The target was a DNA methylase from Mycoplasmatota.

Target sequence: MIRIISGNYRRAVIKNPEFSVVRPMSDRCRESIFSQLQFEIPNSKVLDLFAGTGAIGLEASSRGAKKVVASELNQQAYQNIVDFCKKYNVKKYEIFNKNAIFLLNDLSGQKFDFIFLDPPHAEEEITKKCFLKIAKNNLLEESGIIIYKTNLGSKLIPKFFSIEKIKKYAKNTVFFLRFNNEAKDE

Starting minibinder sequence: ETLRELLRRLRGRSRAEQFEEINAFLAEEYGKARYFTPQDFDSLEARTGGDPDRQFEEIKDAI

The predicted pose of the binder on its target:
């Protein structure tokens, strides 16, 4: 059972597709991430590229994010998030049933304070393309942070992002990434 | 048939025809994990205006 931890929709139940679709982020991991961001999430712009159950983007919205944009390729997972937003009258939240790369191209010209990147395990090429598109389309605010969850360590992180913080949770690592200011000198 | 050849052959066809044929090609070549949704085809049309060469670049970039 997945529940919103804090904010306007606290304790609201998030429907989880039965299996094959998305492995949910643990409540412990999600709480730790949002504790780190607790003073910055209000009034922030959030992008949730691989929404899955929606737990990340919906938590951000519950905690006062000004805008959440999310994508989920699986139709049933997408519809579950749509249904949640209708049930709880969630505002300023856009969920798309789109390929993440197509969404990143559609968003060119917009900037986000937080970009959550939690791709499926075996998707190394798509992950690398996401990093490149975020940089190329200038989607991250100057002071923005990418929250990247992976079991591959720092392997796929491009040199033009620097690691500000690392949090470990069993087999997964969450990297907090910023634009690398030193990359400007190269 | 290559993806470029397919896209050129589909020029001017209905959106439903393009959706079915492109996804069938992608499923054969790359497996079902590389399919596009109806919203993806809306984005593709909006950004490319139906130009097969621009469609090719967008699709290759996304797979």
């Amino acid at each position: 059972m997945i529940r919103i931890i804090s904010g306007n929709y606290r304790r609201a139940v998030i429907k989880n597709p039965e299996f094959s679709v998305v492995r949910p982020m643990s409540d412990r991991c999600r709480e730790s991430i949002f504790s780190q961001l607790q003073f910055e999430i209000p009034n922030s712009k959030v992008l949730d590229l691989f929404a899955g159950t929606g737990a990340i983007g919906l938590e951000a919205s519950s905690r006062g994010a000004k805008k959440v944009v999310a994508s989920e390729l699986n139709q049933q997972a997408y519809q579950n998030i749509v249904d949640f937003c209708k049930k709880y009258n969630v505002k300023k939240y856009e969920i798309f049933n789109k390929n993440a790369i197509f969404l990143l191209n559609d968003l060119s010209g917009q900037k986000f304070d937080f970009i959550f990147l939690d791709p499926p395990h075996a998707e190394e090429e798509i992950t690398k393309k996401c990093f490149l598109k975020i940089a190329k389309n200038n989607l991250l605010e100057e002071s923005g942070i990418i929250i990247y969850k992976t079991n591959l360590g720092s392997k796929l992180i491009p040199k033009f992002f620097s690691i500000e913080k690392i949090k470990k949770y069993a087999k997964n690592t969450v990297f907090f990434l910023r634009f690398n200011n030193e990359a400007k000198d190269e | 048939e290559t993806l470029r050849e397919l896209l050129r052959r589909l020029r001017g066809r209905s959106r439903a025809e393009q959706f079915e044929e492109i996804n069938a090609f992608l499923a054969e070549e790359y497996g079902k994990a590389r399919y596009f949704t109806p919203q993806d085809f809306d984005s593709l049309e909006a950004r490319t205006g139906g130009d097969p060469d621009r469609q090719f670049e967008e699709i290759k970039d996304a797979i």

All structures and binding outcomes described here were computed, not measured.

## Trial 1: S43R

Predicted affinity was lower with S43R than for the starting design, which remained the template, the best design so far. In the binder's third helix, Ser43 had hydrogen-bonded to target Lys98 and Asp106. The arginine variant could not be placed reliably on the target, perhaps because a long, positive side chain fitted poorly beside that lysine.

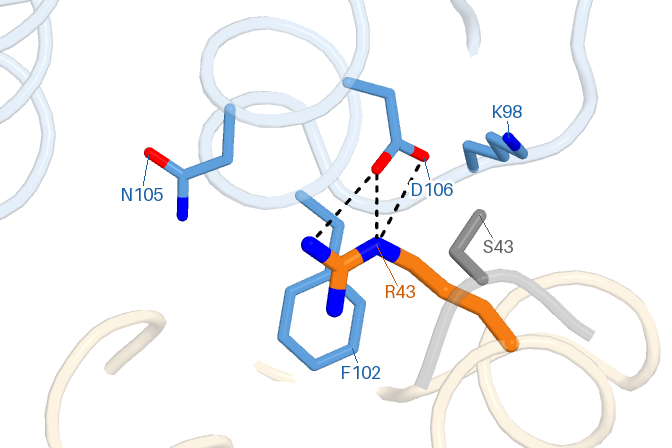
S43R with target Lys98, Phe102, Asn105 and Asp106, showing the old side chain in gray, the new in orange and target residues in blue. These views use one predicted model apiece and draw its polar contacts as dashes; the discussion ignores those that don't recur across predictions.

## Trial 2: F36H, L44F, E58A

Together, F36H, L44F and E58A were predicted to be severely damaging and were dropped. The binder's loop residue Phe36 had rested against target Asn99 and Phe102, and its Leu44, in helix 3, met the same ring. Binder Glu58, in helix 4, had hydrogen-bonded to target Asn105. No dependable complex emerged. A more polar histidine and a bulkier phenylalanine may have disturbed the packing, but the edits were not tested separately.

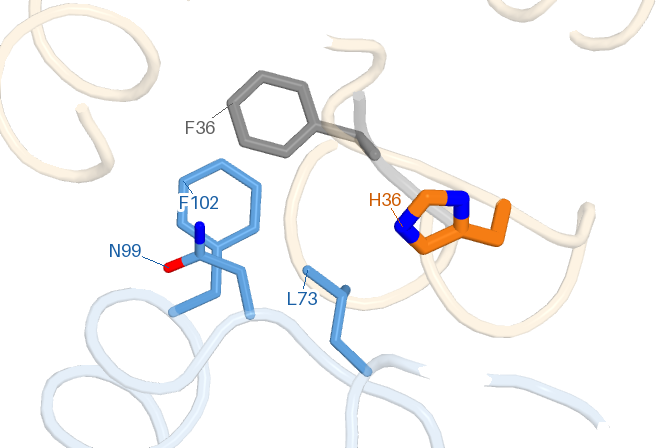
F36H overlaid on the template's pose, with target Leu73, Asn99 and Phe102.

## Trial 3: D40S, E58D, A62Y

The variant carrying D40S, E58D and A62Y was expected to be a far weaker binder. Binder Asp40, in helix 3, had nestled against target Lys98, Asn99 and Phe102 while hydrogen-bonding to the Asn99 backbone. Binder Ala62, in helix 4, had touched target Ile101 and Phe102 and bonded through its backbone to Asn99. The new arrangement was uncertain: shorter side chains at positions 40 and 58 may have missed their partners, or tyrosine may have lacked room.

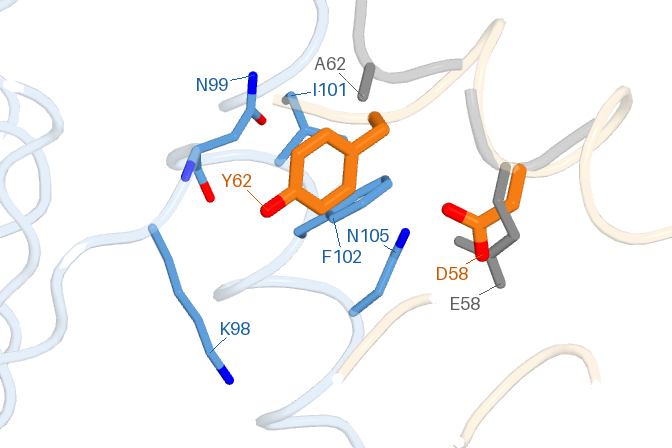
A62Y and E58D overlaid on the template's pose, with target Lys98, Asn99, Ile101, Phe102 and Asn105.

## Trial 4: D40Q, E58R

D40Q with E58R was far inferior by the score and yielded no trustworthy pose. Glutamine lengthened and neutralized the side chain bonded to the target's Asn99 backbone, while arginine reversed the charge facing target Asn105. Either could have been responsible.

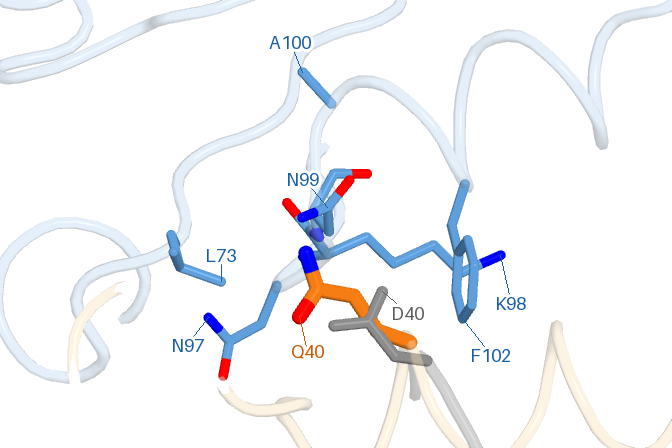
D40Q overlaid on the template's pose, with target residues including Lys98, Asn99 and Phe102.

## Trial 5: Q39V, D61Q

Pairing Q39V with D61Q was predicted to be strongly deleterious. Binder Gln39, in helix 3, had hydrogen-bonded to target Tyr78 and the Asn97 backbone while lying against Asn97 and Lys98. Binder Asp61, in helix 4, had formed a salt bridge with target Lys133 and a backbone hydrogen bond to Lys129. The variant's placement was unresolved, but valine's side chain cannot hydrogen-bond and glutamine carries no charge, so lost polar interactions were a plausible cause.

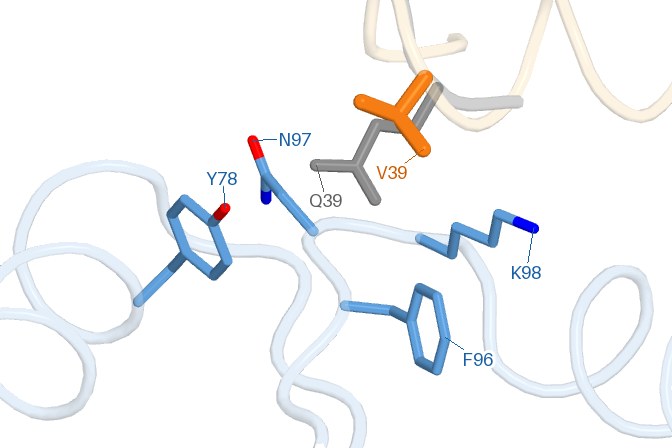
Q39V overlaid on the template's pose, with target Tyr78, Phe96, Asn97 and Lys98.

## Trial 6: L6V, P38R, E58M

L6V, P38R and E58M were jointly predicted to be advantageous and entered the template. Binder positions 6 (helix 1) and 38 (helix 3) had no stable target contact before or after. Position 58 exchanged its hydrogen bond to target Asn105 for packing against Phe102, an aromatic ring well suited to flexible, nonpolar methionine.

Elsewhere, binder Tyr35 gained a hydrogen bond to target Glu123 and a backbone bond to Asn99, and binder Arg47 gained a bond to the target's Asn105 backbone. Binder Phe36 lost its contact with target Asn99. Met58 offered a tempting explanation, but its contribution was not isolated.

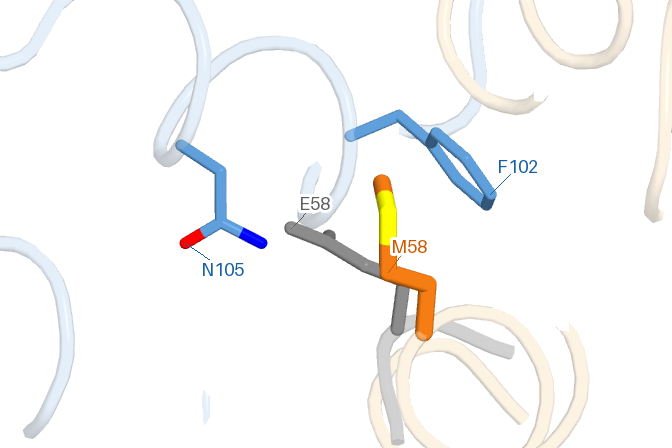
E58M with target Phe102 and Asn105.

## Trial 7: R34E, D51E

Against the new template, R34E plus D51E was inferior by the score and was set aside. Both edits lay in binder loops. Binder Arg34 had formed a salt bridge with target Glu123 in the starting design, but by now only grazed target Leu73, as did its replacement. Position 51 made no lasting contact in either form, so the contacts left the decline unexplained.

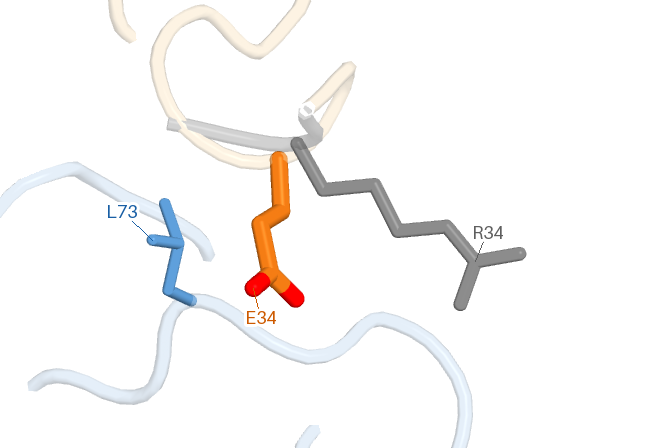
R34E with target Leu73.

## Trial 8: D40F, R47N, D61R

Predicted affinity was much lower with D40F, R47N and D61R, and no reliable complex was obtained. Phenylalanine put a large nonpolar ring where binder Asp40 had met the target's Asn99 backbone. Asparagine removed the charge that binder Arg47, in helix 3, had paired with target Asp106. Binder Arg61 brought positive charge toward target Lys129 and Lys133. Any of these mismatches might have contributed.

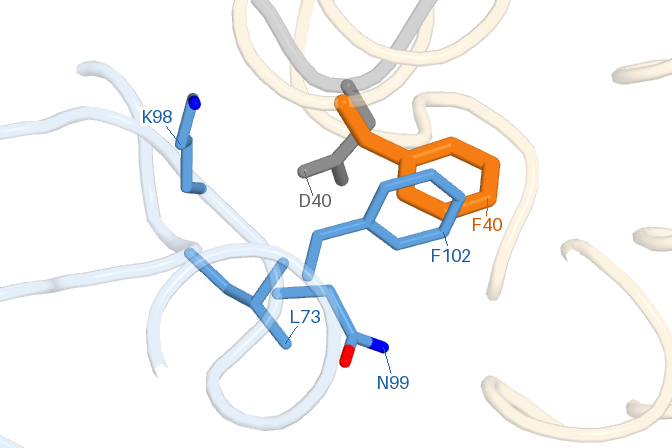
D40F overlaid on the template's pose, with target Leu73, Lys98, Asn99 and Phe102.

## Trial 9: R15E, N23R, R34E

The combination of R15E, N23R and R34E was predicted to be beneficial and was carried forward. Binder positions 15 and 23, in helix 2, made no persistent target contact, and position 34 still just brushed target Leu73. The contacts did not explain the gain. R34E had now appeared in both a rejected and an accepted set, showing how little a grouped result says about one member.

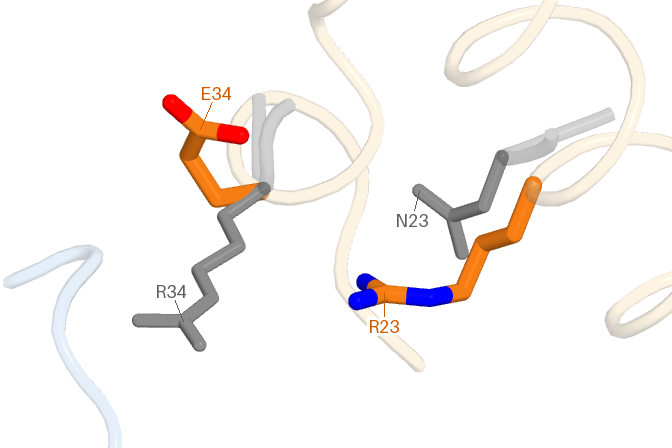
R34E and N23R, with no target residue near enough to draw.

## Trial 10: F56A

F56A alone was expected to give a stronger binder and joined the template. Although position 56 belonged to helix 4, which carried interface residues, neither side chain steadily touched the target. Removing the ring may have changed how that helix settled, but the contacts gave no evidence for this.

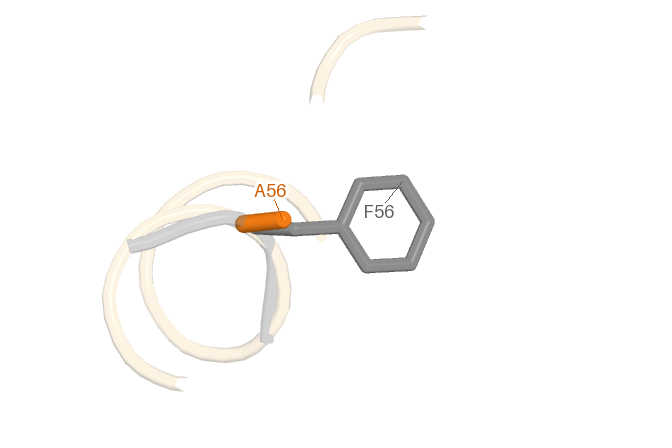
F56A, with no target residue within drawing range.

## Trial 11: E45L, Q55S

With E45L and Q55S, the design was superior by the score and became the template. Binder positions 45 (helix 3) and 55 (helix 4) lacked stable target contacts both before and after, so no direct interaction accounted for the improvement.

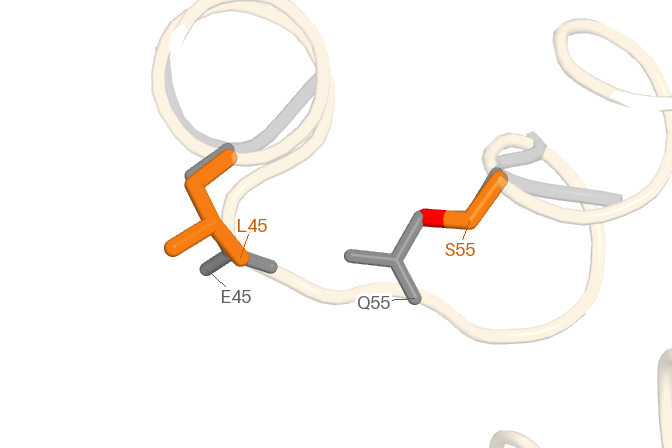
E45L and Q55S, with no target residue close enough to show.

## Trial 12: L7M, E20A

L7M and E20A were predicted to be neutral, leaving the template unchanged. One swapped nonpolar side chains in binder helix 1, and the other removed a charge from helix 2. Neither site consistently engaged the target in either design.

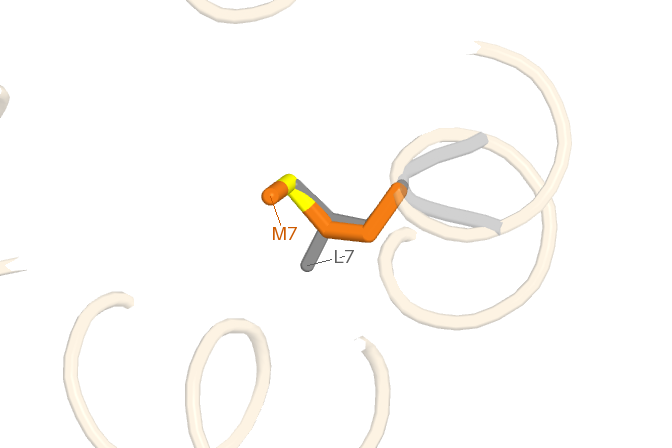
L7M, with no target residue near enough to draw.

## Trial 13: F41L, D51E, K60E

F41L, D51E and K60E were predicted to be tolerated, without a gain, and were not kept. Binder positions 41 (helix 3) and 51 had no sustained target contact, while position 60 (helix 4) only skimmed target Lys129 with either charge. Binder Arg47 regained a salt bridge to target Asp106 that had lapsed in the template, yet the design fared about the same.

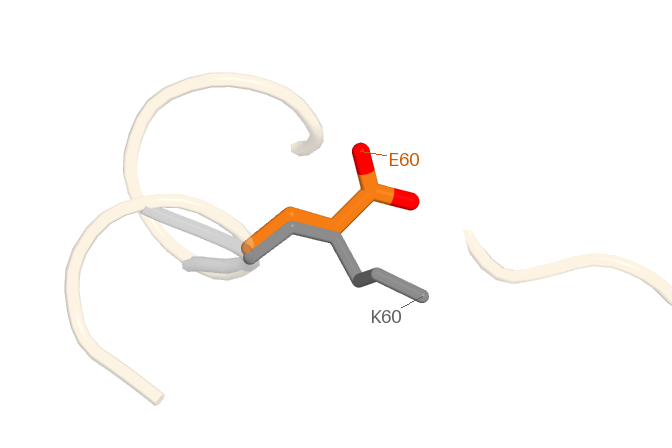
K60E, with no target residue within drawing range.

## Trial 14: L7M, E20A, D51E

Combining L7M, E20A and D51E left predicted affinity essentially unchanged, and the template stood. None of these binder positions held a steady target contact before or after, consistent with the neutral results of trials 12 and 13.

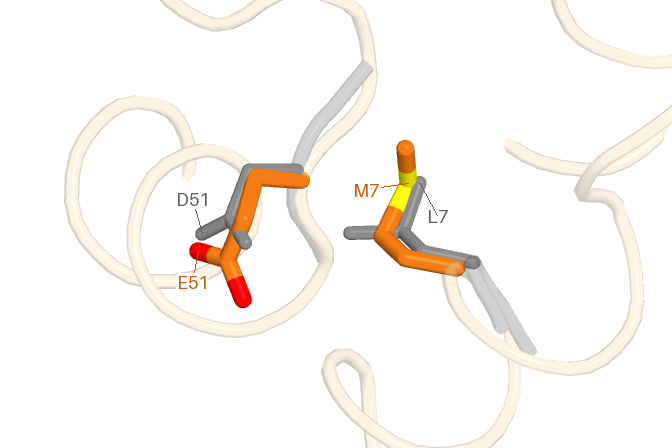
L7M and D51E, with no target residue close enough to show.

## Trial 15: Y35F, D40L, I59F

Y35F, D40L and I59F were predicted to be highly damaging as a set, and the bound position became uncertain. The binder's loop residue Tyr35, which had leaned on and hydrogen-bonded to target Glu123, lost its hydroxyl. Leucine offered no polar group to replace binder Asp40 at target Asn99. Binder Ile59, in helix 4, had scarcely reached target Phe102 and became bulkier. Lost hydrogen bonds or crowding could have explained the result.

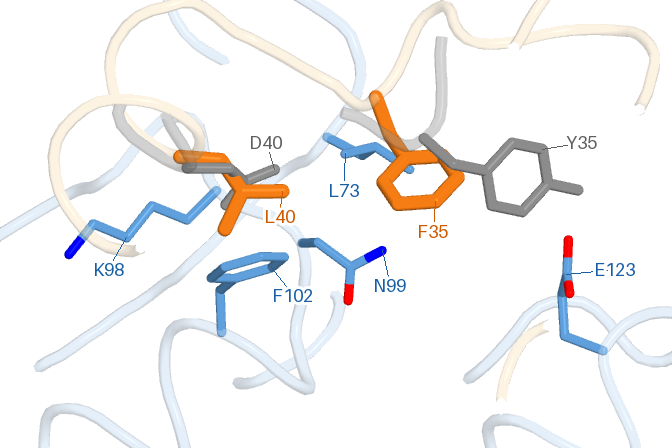
Y35F and D40L overlaid on the template's pose, with target Leu73, Lys98, Asn99, Phe102 and Glu123.

## Trial 16: S14P, K60E

S14P with K60E was level with the template by the score and was not adopted. Binder loop position 14 made no stable target contact as serine or proline. Binder Glu60, like the lysine it replaced, only grazed target Lys129, probably too lightly for opposite charges to help.

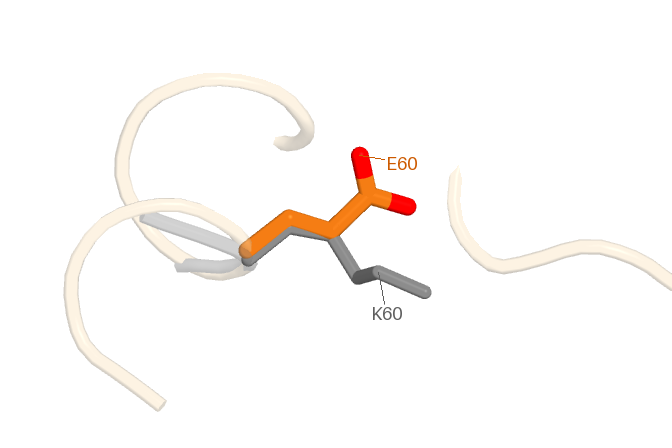
K60E, with no target residue near enough to draw.

## Trial 17: D40E

On its own, D40E was expected to produce a much weaker binder, and it gave no credible pose. Glutamate kept the charge and added just one methylene group. This suggested that binder Asp40 needed its exact length to fit against target Lys98, Asn99 and Phe102 while bonding to the Asn99 backbone. The poor results with serine, glutamine, phenylalanine and leucine agreed, although each came with other edits.

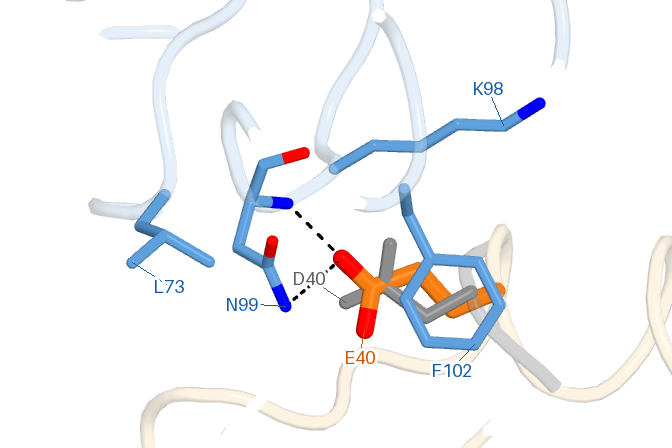
D40E with target Leu73, Lys98, Asn99 and Phe102.

## The final design

The best design came from trial 11 and was far superior to the start by the score, with a confidently predicted interface. It carried L6V, R15E, N23R, R34E, P38R, E45L, Q55S, F56A and E58M.

Final sequence: ETLREVLRRLRGRSEAEQFEEIRAFLAEEYGKAEYFTRQDFDSLLARTGGDPDRSAEMIKDAI

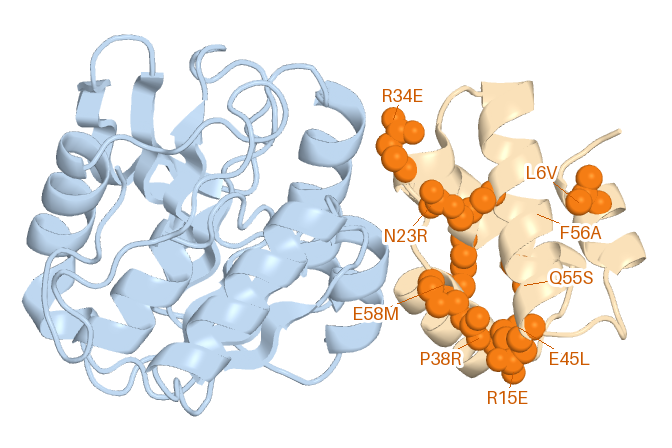
The final complex, with the target pale blue, the binder pale orange and side chains differing from the start as orange spheres.

The predictions favored nonpolar side chains around target Phe102, supplied by binder Phe36, Leu44, Met58 and a small Ala62. They also favored precise polar partners, most clearly aspartate at binder position 40 and serine rather than arginine at 43. Binder Tyr35, Thr37, Gln39 and Arg47 provided hydrogen bonds to target Glu123, Asn97, Tyr78 and Asn105, respectively, and the binder's acidic Asp61 paired with target Lys129 and Lys133. Support for most of these choices came from modelled contacts and grouped edits.

The predictions argued against replacing Asp40, even with glutamate, and against combinations that stripped polar groups from the interface or enlarged its closely packed residues. Apart from E58M, every retained edit lay at a position with little or no target contact, making such sites the safer places to explore.